# Mutating a nanobody against a helix-turn-helix protein

The target, a helix-turn-helix protein: MPRNSASPLPPEVAARLEMLGARIRDARLRRKFRQVDLATRTKLSRSTIEAIERGSPDTAIGAYARALWVMGLDREIDLIADTALDAEGAALEYQPGERRVRVRKGLDNDF

The starting binder, a 113-residue nanobody: DVQLVESGGGLVQPGGSLRLSCAASESIIRNNPMAWYRQGPGEQRELVAVIAGSEFTLYADSVKGRFTISRDNAKNMVYLLMSNLRPEDTAVYYCNRYRGGPWGQGTQVTVSS

Structure prediction before any mutation:
């Protein structure tokens, strides 16, 4: 079979993006924004908003960030790859002084 | 308007099995992660299982190893196979998209000796 210039995402990674899209949709609905309202505020097309809410891996991370920013959720990006949440990475390093390790919350705590 | 319709609940003894079914519109199932939730007596609704993408699944710790979520997109169906049921699994079970609504009436599962 022919291969494109990029490999498909592992299925579990694609699923996590799909779930992120669902949470973004939920956040929009809680704020009573229509998709067009979010599109206007982000300066993105409505079709791009739809793609974000499906968790499309082809949509730029900057578009996701703009949607989150408009909804006041952009600071949650700081949690991704955070040193305090990366217990494996923290275990590979020694830093003089204080060391903190934060427990990552599971799926049932995302509500 | 097409609704989410849950079925397959019933009265079962501890250790028993049930298979719940959820009929949903194509617009709900297509390209959405789907989930089962439950609400026990006097409790808030809680997430039980999620299915996303082709085969990615997540489960609440209380049901891991006992419950299996699956779906059939061609038939617009989502399933929850429940095995080794316990009294604490007694609840009304609801199907929906992950983090979605509206809610159906649910299907009652009662586990009692």
């Amino acid at each position: 079979m022919p291969r494109n210039s990029a490999s498909p995402l592992p299925p579990e990674v694609a699923a996590r993006l799909e779930m992120l899209g669902a949470r973004i949709r939920d956040a929009r609905l809680r704020r009573k924004f229509r998709q067009v309202d979010l599109a206007t505020r982000t300066k993105l097309s409505r079709s791009t908003i739809e793609a974000i809410e499906r968790g499309s891996p082809d949509t730029a991370i900057g578009a996701y960030a703009r949607a989150l920013w408009v909804m006041g959720l952009d600071r949650e990006i700081d949690l991704i790859a955070d040193t305090a949440l990366d217990a494996e990475g923290a275990a590979l390093e020694y830093q003089p002084g204080e060391r903190r390790v934060r427990v990552r919350k599971g799926l049932d705590n995302d509500f | 308007d097409v609704q989410l319709v849950e079925s397959g609940g019933g009265l079962v003894q501890p250790g028993g099995s049930l298979r719940l079914s959820c009929a949903a519109s194509e617009s709900i199932i297509r390209n959405n992660p789907m989930a089962w939730y439950r609400q026990g007596p006097g409790e808030q609704r809680e997430l039980v299982a999620v299915i996303a993408g082709s085969e990615f699944t997540l489960y609440a710790d209380s049901v891991k190893g006992r419950f299996t979520i699956s779906r059939d997109n061609a038939k617009n169906m989502v399933y929850l196979l429940m095995s080794n049921l316990r009294p604490e699994d007694t609840a009304v079970y609801y199907c929906n998209r992950y983090r979605g609504g509206p809610w159906g009436q649910g299907t009652q599962v009662t586990v009692s000796s």

The site lay mainly on a helical stretch of the target from E12 to D26. Nonpolar A15 and M19 sat among acidic E12, E18 and D26 and basic R16, R23 and R25, and all three of the nanobody's binding loops, CDR1 to CDR3, reached this surface. Numbering runs sequentially along each chain and follows no antibody scheme.

All structures and outcomes here were computed, and none was measured. In each round a script mutated the incumbent, meaning the best design so far.

## Round 1: F56T

The binder's F56, in CDR2, lay against target E12, A15, R16 and M19. The predicted effect of F56T was to weaken binding. The variant could not be placed reliably, but a small threonine probably cannot cover the stretch of helix that the ring did.

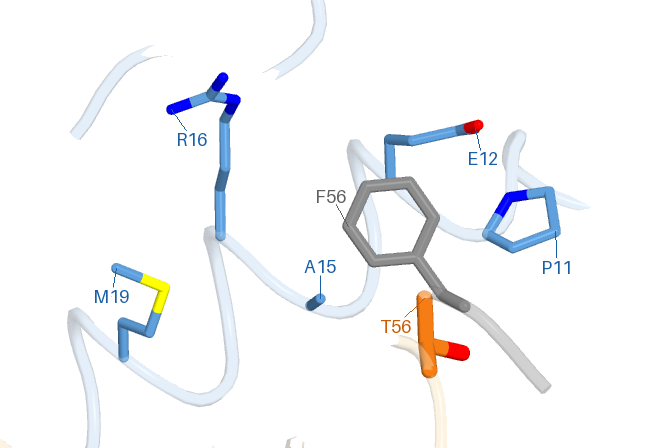
F56T is shown with the old side chain in gray, the new one in orange, and target P11, E12, A15, R16 and M19 in blue. The close-ups each come from a single predicted structure, whose polar contacts are dashed; the description keeps to bonds found in a majority of the models.

## Round 2: A52T

The binder's A52, also in CDR2, touched target A15 and M19. Checked in silico, A52T looked like a downgrade. Its new contacts were uncertain; a branched, partly polar side chain may fit poorly where a methyl group met nonpolar surface.

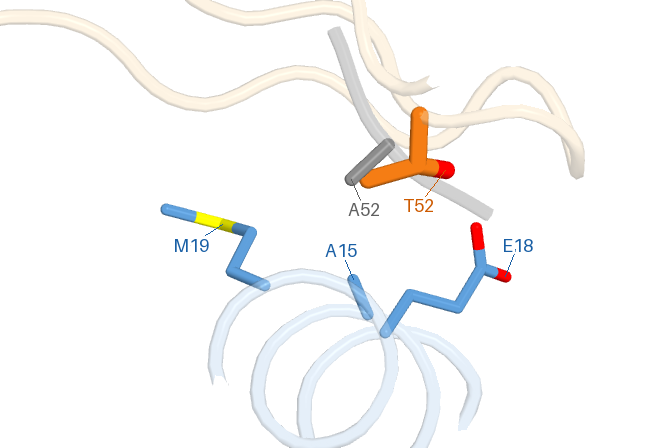
A52T is shown beside target A15, E18 and M19.

## Round 3: P33M + R97E

In the binder, P33 of CDR1 rested on target E18 and M19, while R97 of CDR3 sat near the like-charged target R25. Incorporating P33M + R97E was predicted to reduce affinity. Reversing the charge looks attractive on paper, but with two mutations and no dependable pose, the loss could not be assigned to either.

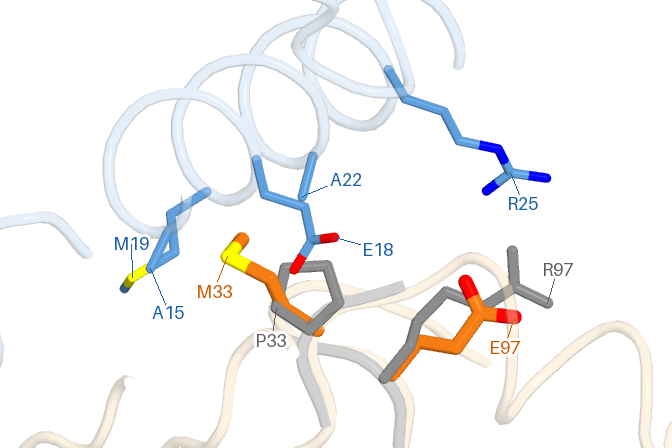
P33M + R97E is laid onto the earlier design's pose, near target E18, M19 and R25.

## Round 4: G53T

The binder's G53, in CDR2, made a backbone hydrogen bond to target E18. Carrying G53T, the nanobody was predicted to bind better than the incumbent. Threonine kept the backbone bond, added further hydrogen bonding to E18 and packed against it. A hydroxyl on a short side chain suits a nearby carboxylate, which likely explains the gain. G53T was carried forward.

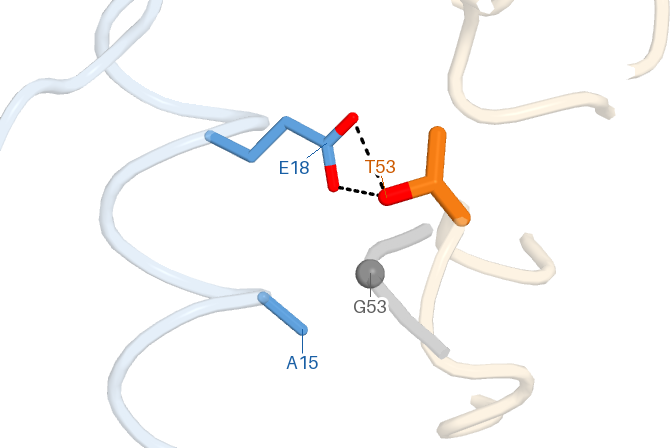
G53T is shown beside target A15 and E18.

## Round 5: P33I + A52T

In the new incumbent, binder P33 touched target E18, and binder A52 touched target A15. What P33I + A52T did to modelled binding was weaken it greatly. No trustworthy pose emerged. A52T had already hurt the starting design, but the part played by P33I could not be separated out.

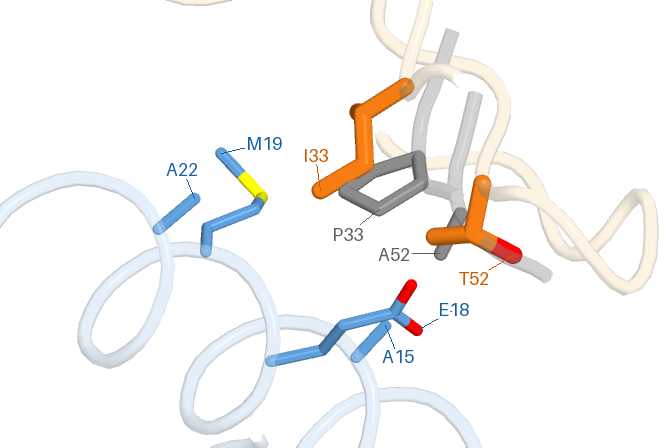
P33I + A52T is shown with target A15, E18, M19 and A22.

## Round 6: F56T

With T53 in place, the binder's F56 lay on target E12 and A15. Computed on this background, F56T again looked like a downgrade. Its placement was unresolved, but a loss in both settings suggested that the ring supplied packing that threonine could not.

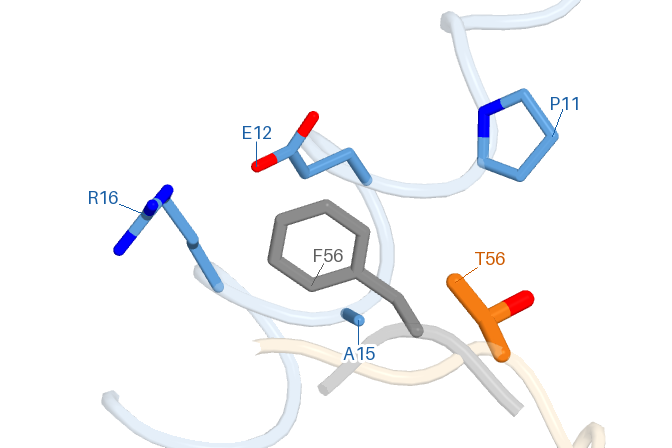
F56T is shown beside target P11, E12, A15 and R16.

## Round 7: Y98R

The binder's Y98, in CDR3, packed against target M19, A22 and R23 and hydrogen-bonded to R23. Incorporating Y98R was expected to reduce affinity sharply. The complex was too uncertain to read, though the swap plausibly lost aromatic packing while bringing a positive charge toward R23.

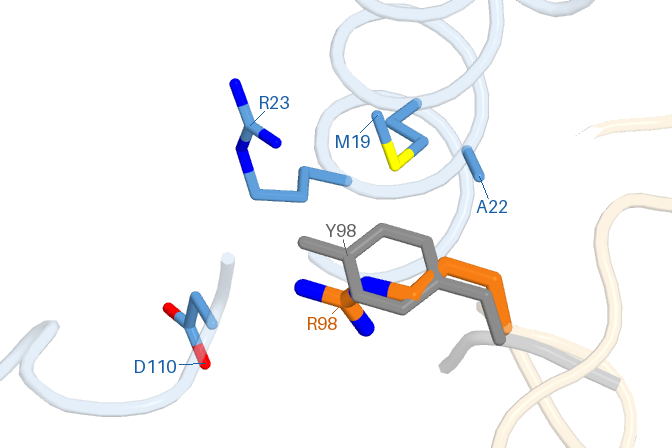
Y98R is laid onto the earlier design's pose, near target M19, A22, R23 and D110.

## Round 8: A52T + F56T

Binder residues A52 and F56 both touched target A15, and F56 also reached E12. Carrying A52T + F56T, the nanobody was predicted to bind worse than the incumbent. There were no reliable contacts to inspect. Each mutation had lost alone, and combining them brought no rescue.

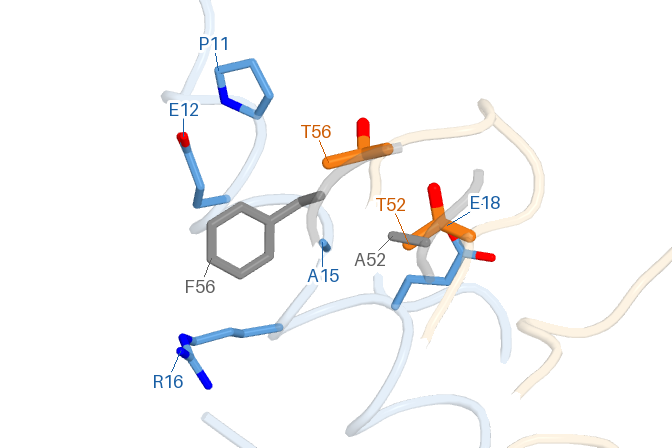
A52T + F56T is shown with target P11, E12, A15, R16 and E18.

## Round 9: T53Y

The binder's T53 held target E18 through hydrogen bonds and packing. The computed effect of T53Y was weaker binding. No firm pose was found. Tyrosine also has a hydroxyl, but carries it at the far end of a ring, probably too far out to serve E18 in the same way.

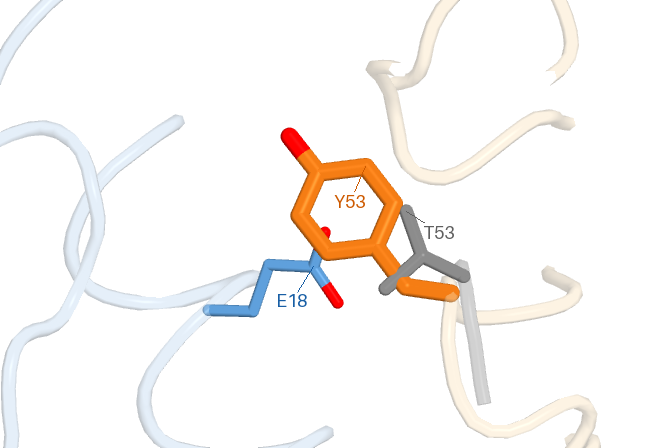
T53Y is laid onto the earlier design's pose, beside target E18.

## Round 10: R97W + Y98F

Binder R97 sat near target R25, while binder Y98 covered target M19, A22 and R23. In silico, R97W + Y98F looked like a large downgrade. The geometry was uncertain. Phenylalanine lacks the hydroxyl that may have bonded to R23, but the bulky tryptophan could equally have been responsible.

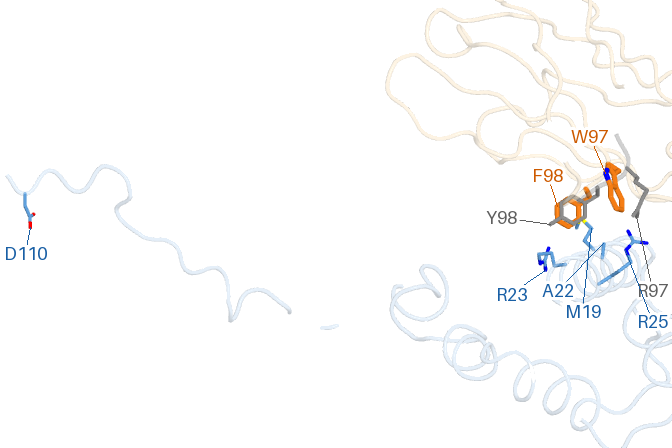
R97W + Y98F is shown with target M19, A22, R23 and R25.

## Round 11: Y98L

This mutation changed only the binder's Y98, the partner of target M19, A22 and R23. Incorporating Y98L was predicted to cut affinity severely. Although no convincing pose resulted, the loss suggested that hydrophobicity alone was not enough, and that tyrosine's flat shape, hydrogen bonding or both mattered.

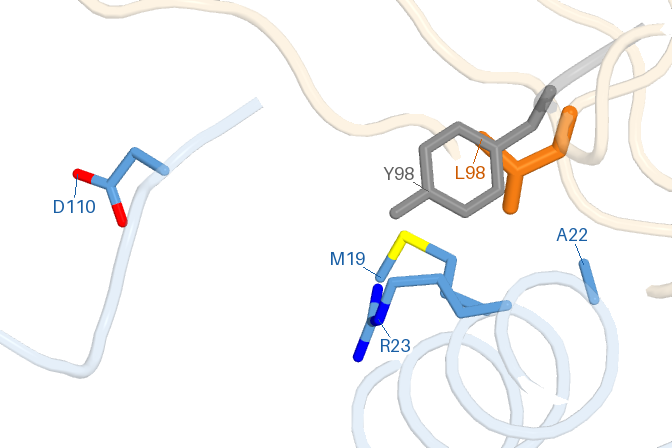
Y98L is shown beside target M19, A22, R23 and D110.

## Round 12: R97L + Y98Q

The same CDR3 pair was varied again: R97 near target R25, and Y98 bonded to target R23. Carrying R97L + Y98Q, the binder was modelled as binding far worse than the incumbent. It had no settled placement. Glutamine can hydrogen-bond but offers no ring, a possible cause that could not be separated from R97L.

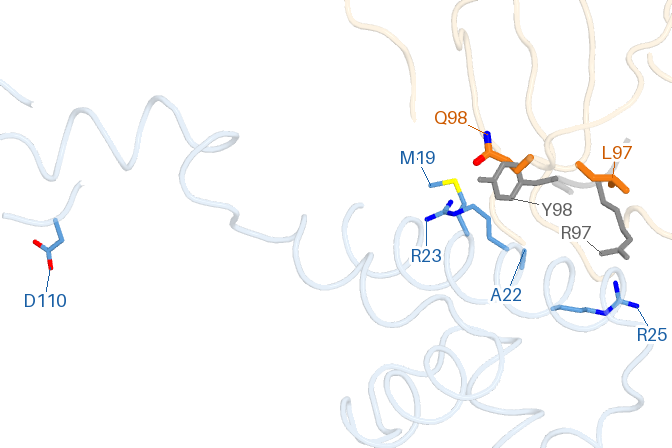
R97L + Y98Q is shown with target M19, A22, R23 and R25.

## Round 13: L58R + Y59N

In the binder's CDR2, L58 touched target M19, whereas Y59 made no consistent contact. What L58R + Y59N did to predicted binding was weaken it greatly. The new interface could not be defined. A charge may have been unwelcome beside methionine, or losing Y59 may have disturbed the nanobody's own structure.

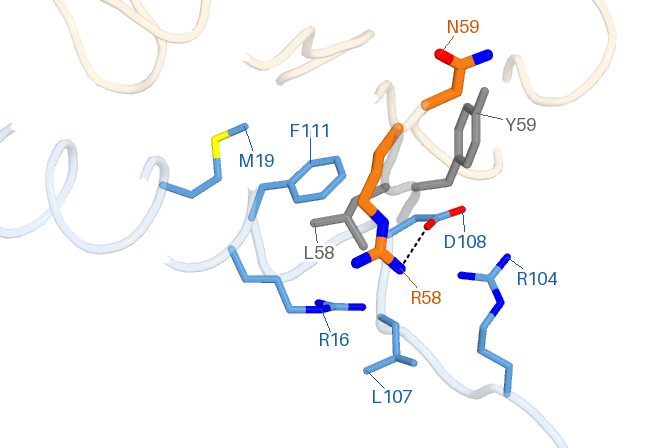
L58R + Y59N is shown with target residues including R16, M19, D108 and F111.

## Round 14: P33R + R99I

Binder P33 touched target E18. Binder R99, in CDR3, lay against target R23 and D26 and formed a salt bridge with D26, but was close to the positive charges of target R23 and R30. Checked computationally, P33R + R99I looked like a major downgrade. Without a credible pose, the contacts offered no explanation.

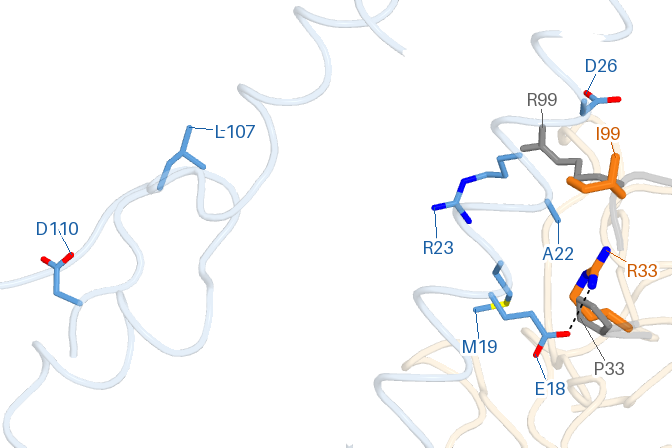
P33R + R99I is shown with target E18, M19, A22, R23 and D26.

## Round 15: R99I

Here the binder's R99, with its salt bridge to target D26 and its like-charged neighbours, was changed alone. Incorporating R99I was predicted to leave affinity about the same, and the incumbent stayed. Isoleucine still packed against target R23 and D26, so relief from repulsion may have offset the lost salt bridge. This also pointed to P33R as the likely problem in round 14.

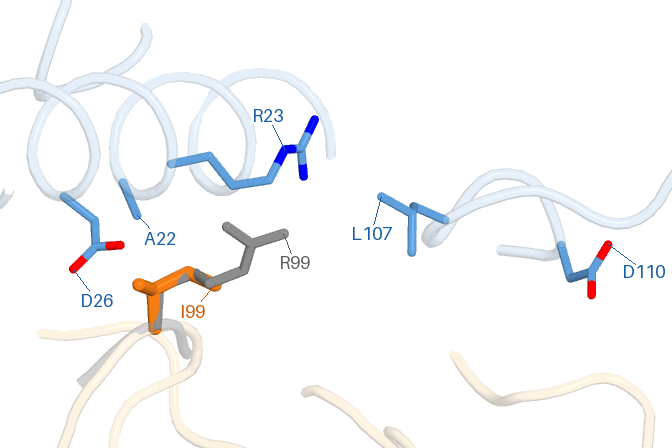
R99I is shown beside target A22, R23 and D26.

## Round 16: Y59F + Y98V

Binder Y59 had no regular partner on the target, while binder Y98 engaged target M19, A22 and R23. Carrying Y59F + Y98V, the nanobody was expected to bind far worse than the incumbent. Its pose was unreliable. Earlier losses at position 98 made the small valine the likelier cause, though it was not isolated.

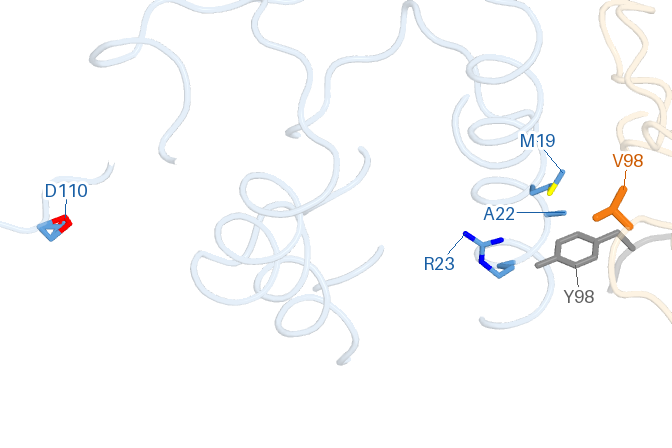
Y98V is shown beside target M19, A22, R23 and D110.

## Round 17: S54W

The binder's S54, in CDR2, only grazed target P11. The modelled effect of S54W was to weaken binding greatly. No clear arrangement emerged, but tryptophan may have been too large for this corner or altered the loop. Light contact does not guarantee spare room.

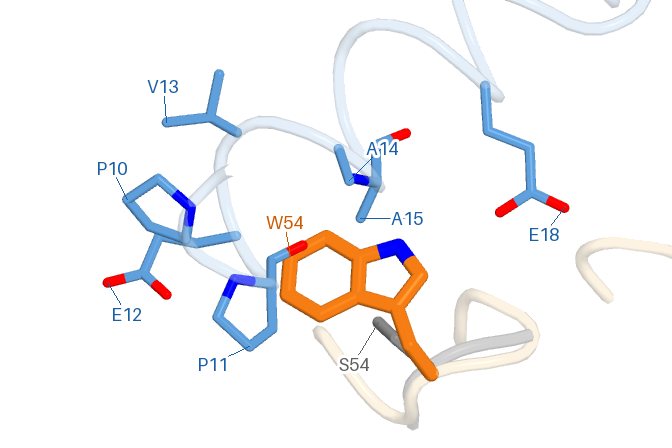
S54W is laid onto the earlier design's pose, near target P10 through A15 and E18.

## Round 18: P33I + R99P

Binder P33 rested on target E18, and binder R99 paired with target D26 close to R23 and R30. In silico, P33I + R99P looked like a large upgrade. I33 packed against target M19 as well as E18, and P99 lay on target A22, R23 and D26.

Added nonpolar packing, removal of repulsion and a stiffer CDR3 could all have contributed. Neither mutation was tested alone, so the credit belonged to the pair, and both were carried forward. P33I had also appeared in the heavy loss of round 5, which shows why a failed pair need not condemn both members.

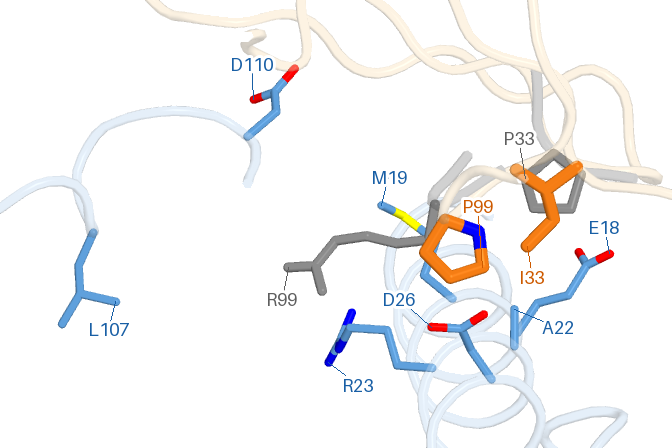
P33I + R99P is shown with target E18, M19, A22, R23 and D26.

## Round 19: L58S

In this incumbent, the binder's L58 lay against target R16. Incorporating L58S was predicted to reduce affinity. Serine instead touched target D110 and F111, while binder D61 gained a backbone hydrogen bond to target N109 and contact with the like-charged D108. These contacts near the target's C-terminus apparently did not repay the lost leucine packing and the closeness of two acids.

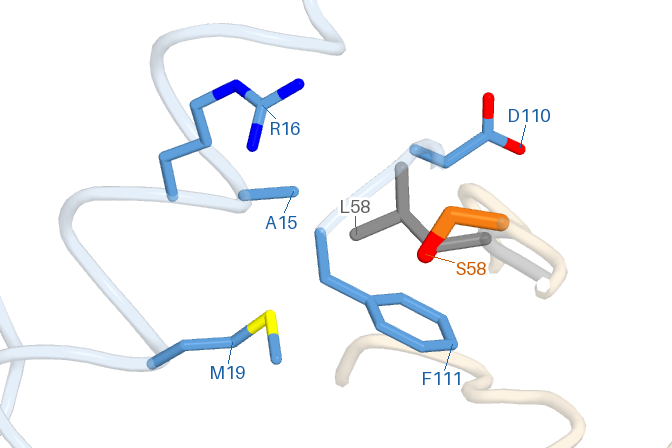
L58S is shown with target A15, R16, M19, D110 and F111.

## The best design

The round 18 design, carrying P33I + G53T + R99P, was the best overall. It was predicted to bind far better than the start, with moderate confidence in its modelled interface.

Its sequence: DVQLVESGGGLVQPGGSLRLSCAASESIIRNNIMAWYRQGPGEQRELVAVIATSEFTLYADSVKGRFTISRDNAKNMVYLLMSNLRPEDTAVYYCNRYPGGPWGQGTQVTVSS

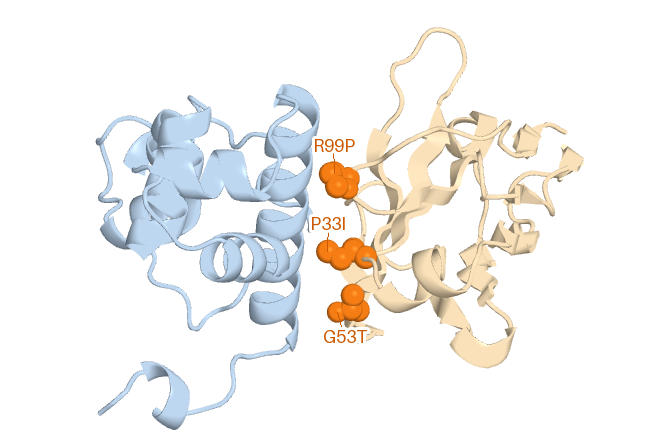
The whole final complex is shown with the target in pale blue, the binder in pale orange, and the side chains changed by P33I + G53T + R99P as orange spheres.

## What this target wants

The predictions favored a binder that covered the helix's nonpolar patch at A15, M19 and A22 and hydrogen-bonded to the charged residues beside it. Tyrosine at binder position 98 did both, and every variant that replaced it fared far worse. Threonine at 53 suited target E18 better than glycine or tyrosine did. Isoleucine at 33 and proline at 99 were favored together, adding packing on target M19 and A22, and the salt bridge to D26 was dispensable.

Elsewhere in CDR2, the predictions favored a small alanine at 52, an aromatic phenylalanine at 56 and a hydrophobic leucine at 58. Binder V50 also touched target M19 but was never varied. Binder R97 remained near target R25; it was changed only alongside other residues, so the value of removing that charge stayed open.

The predictions argued against threonine at 52 or 56, large aromatics at 53 or 54, serine at 58, probably arginine at 33, and above all giving up the binder's Y98.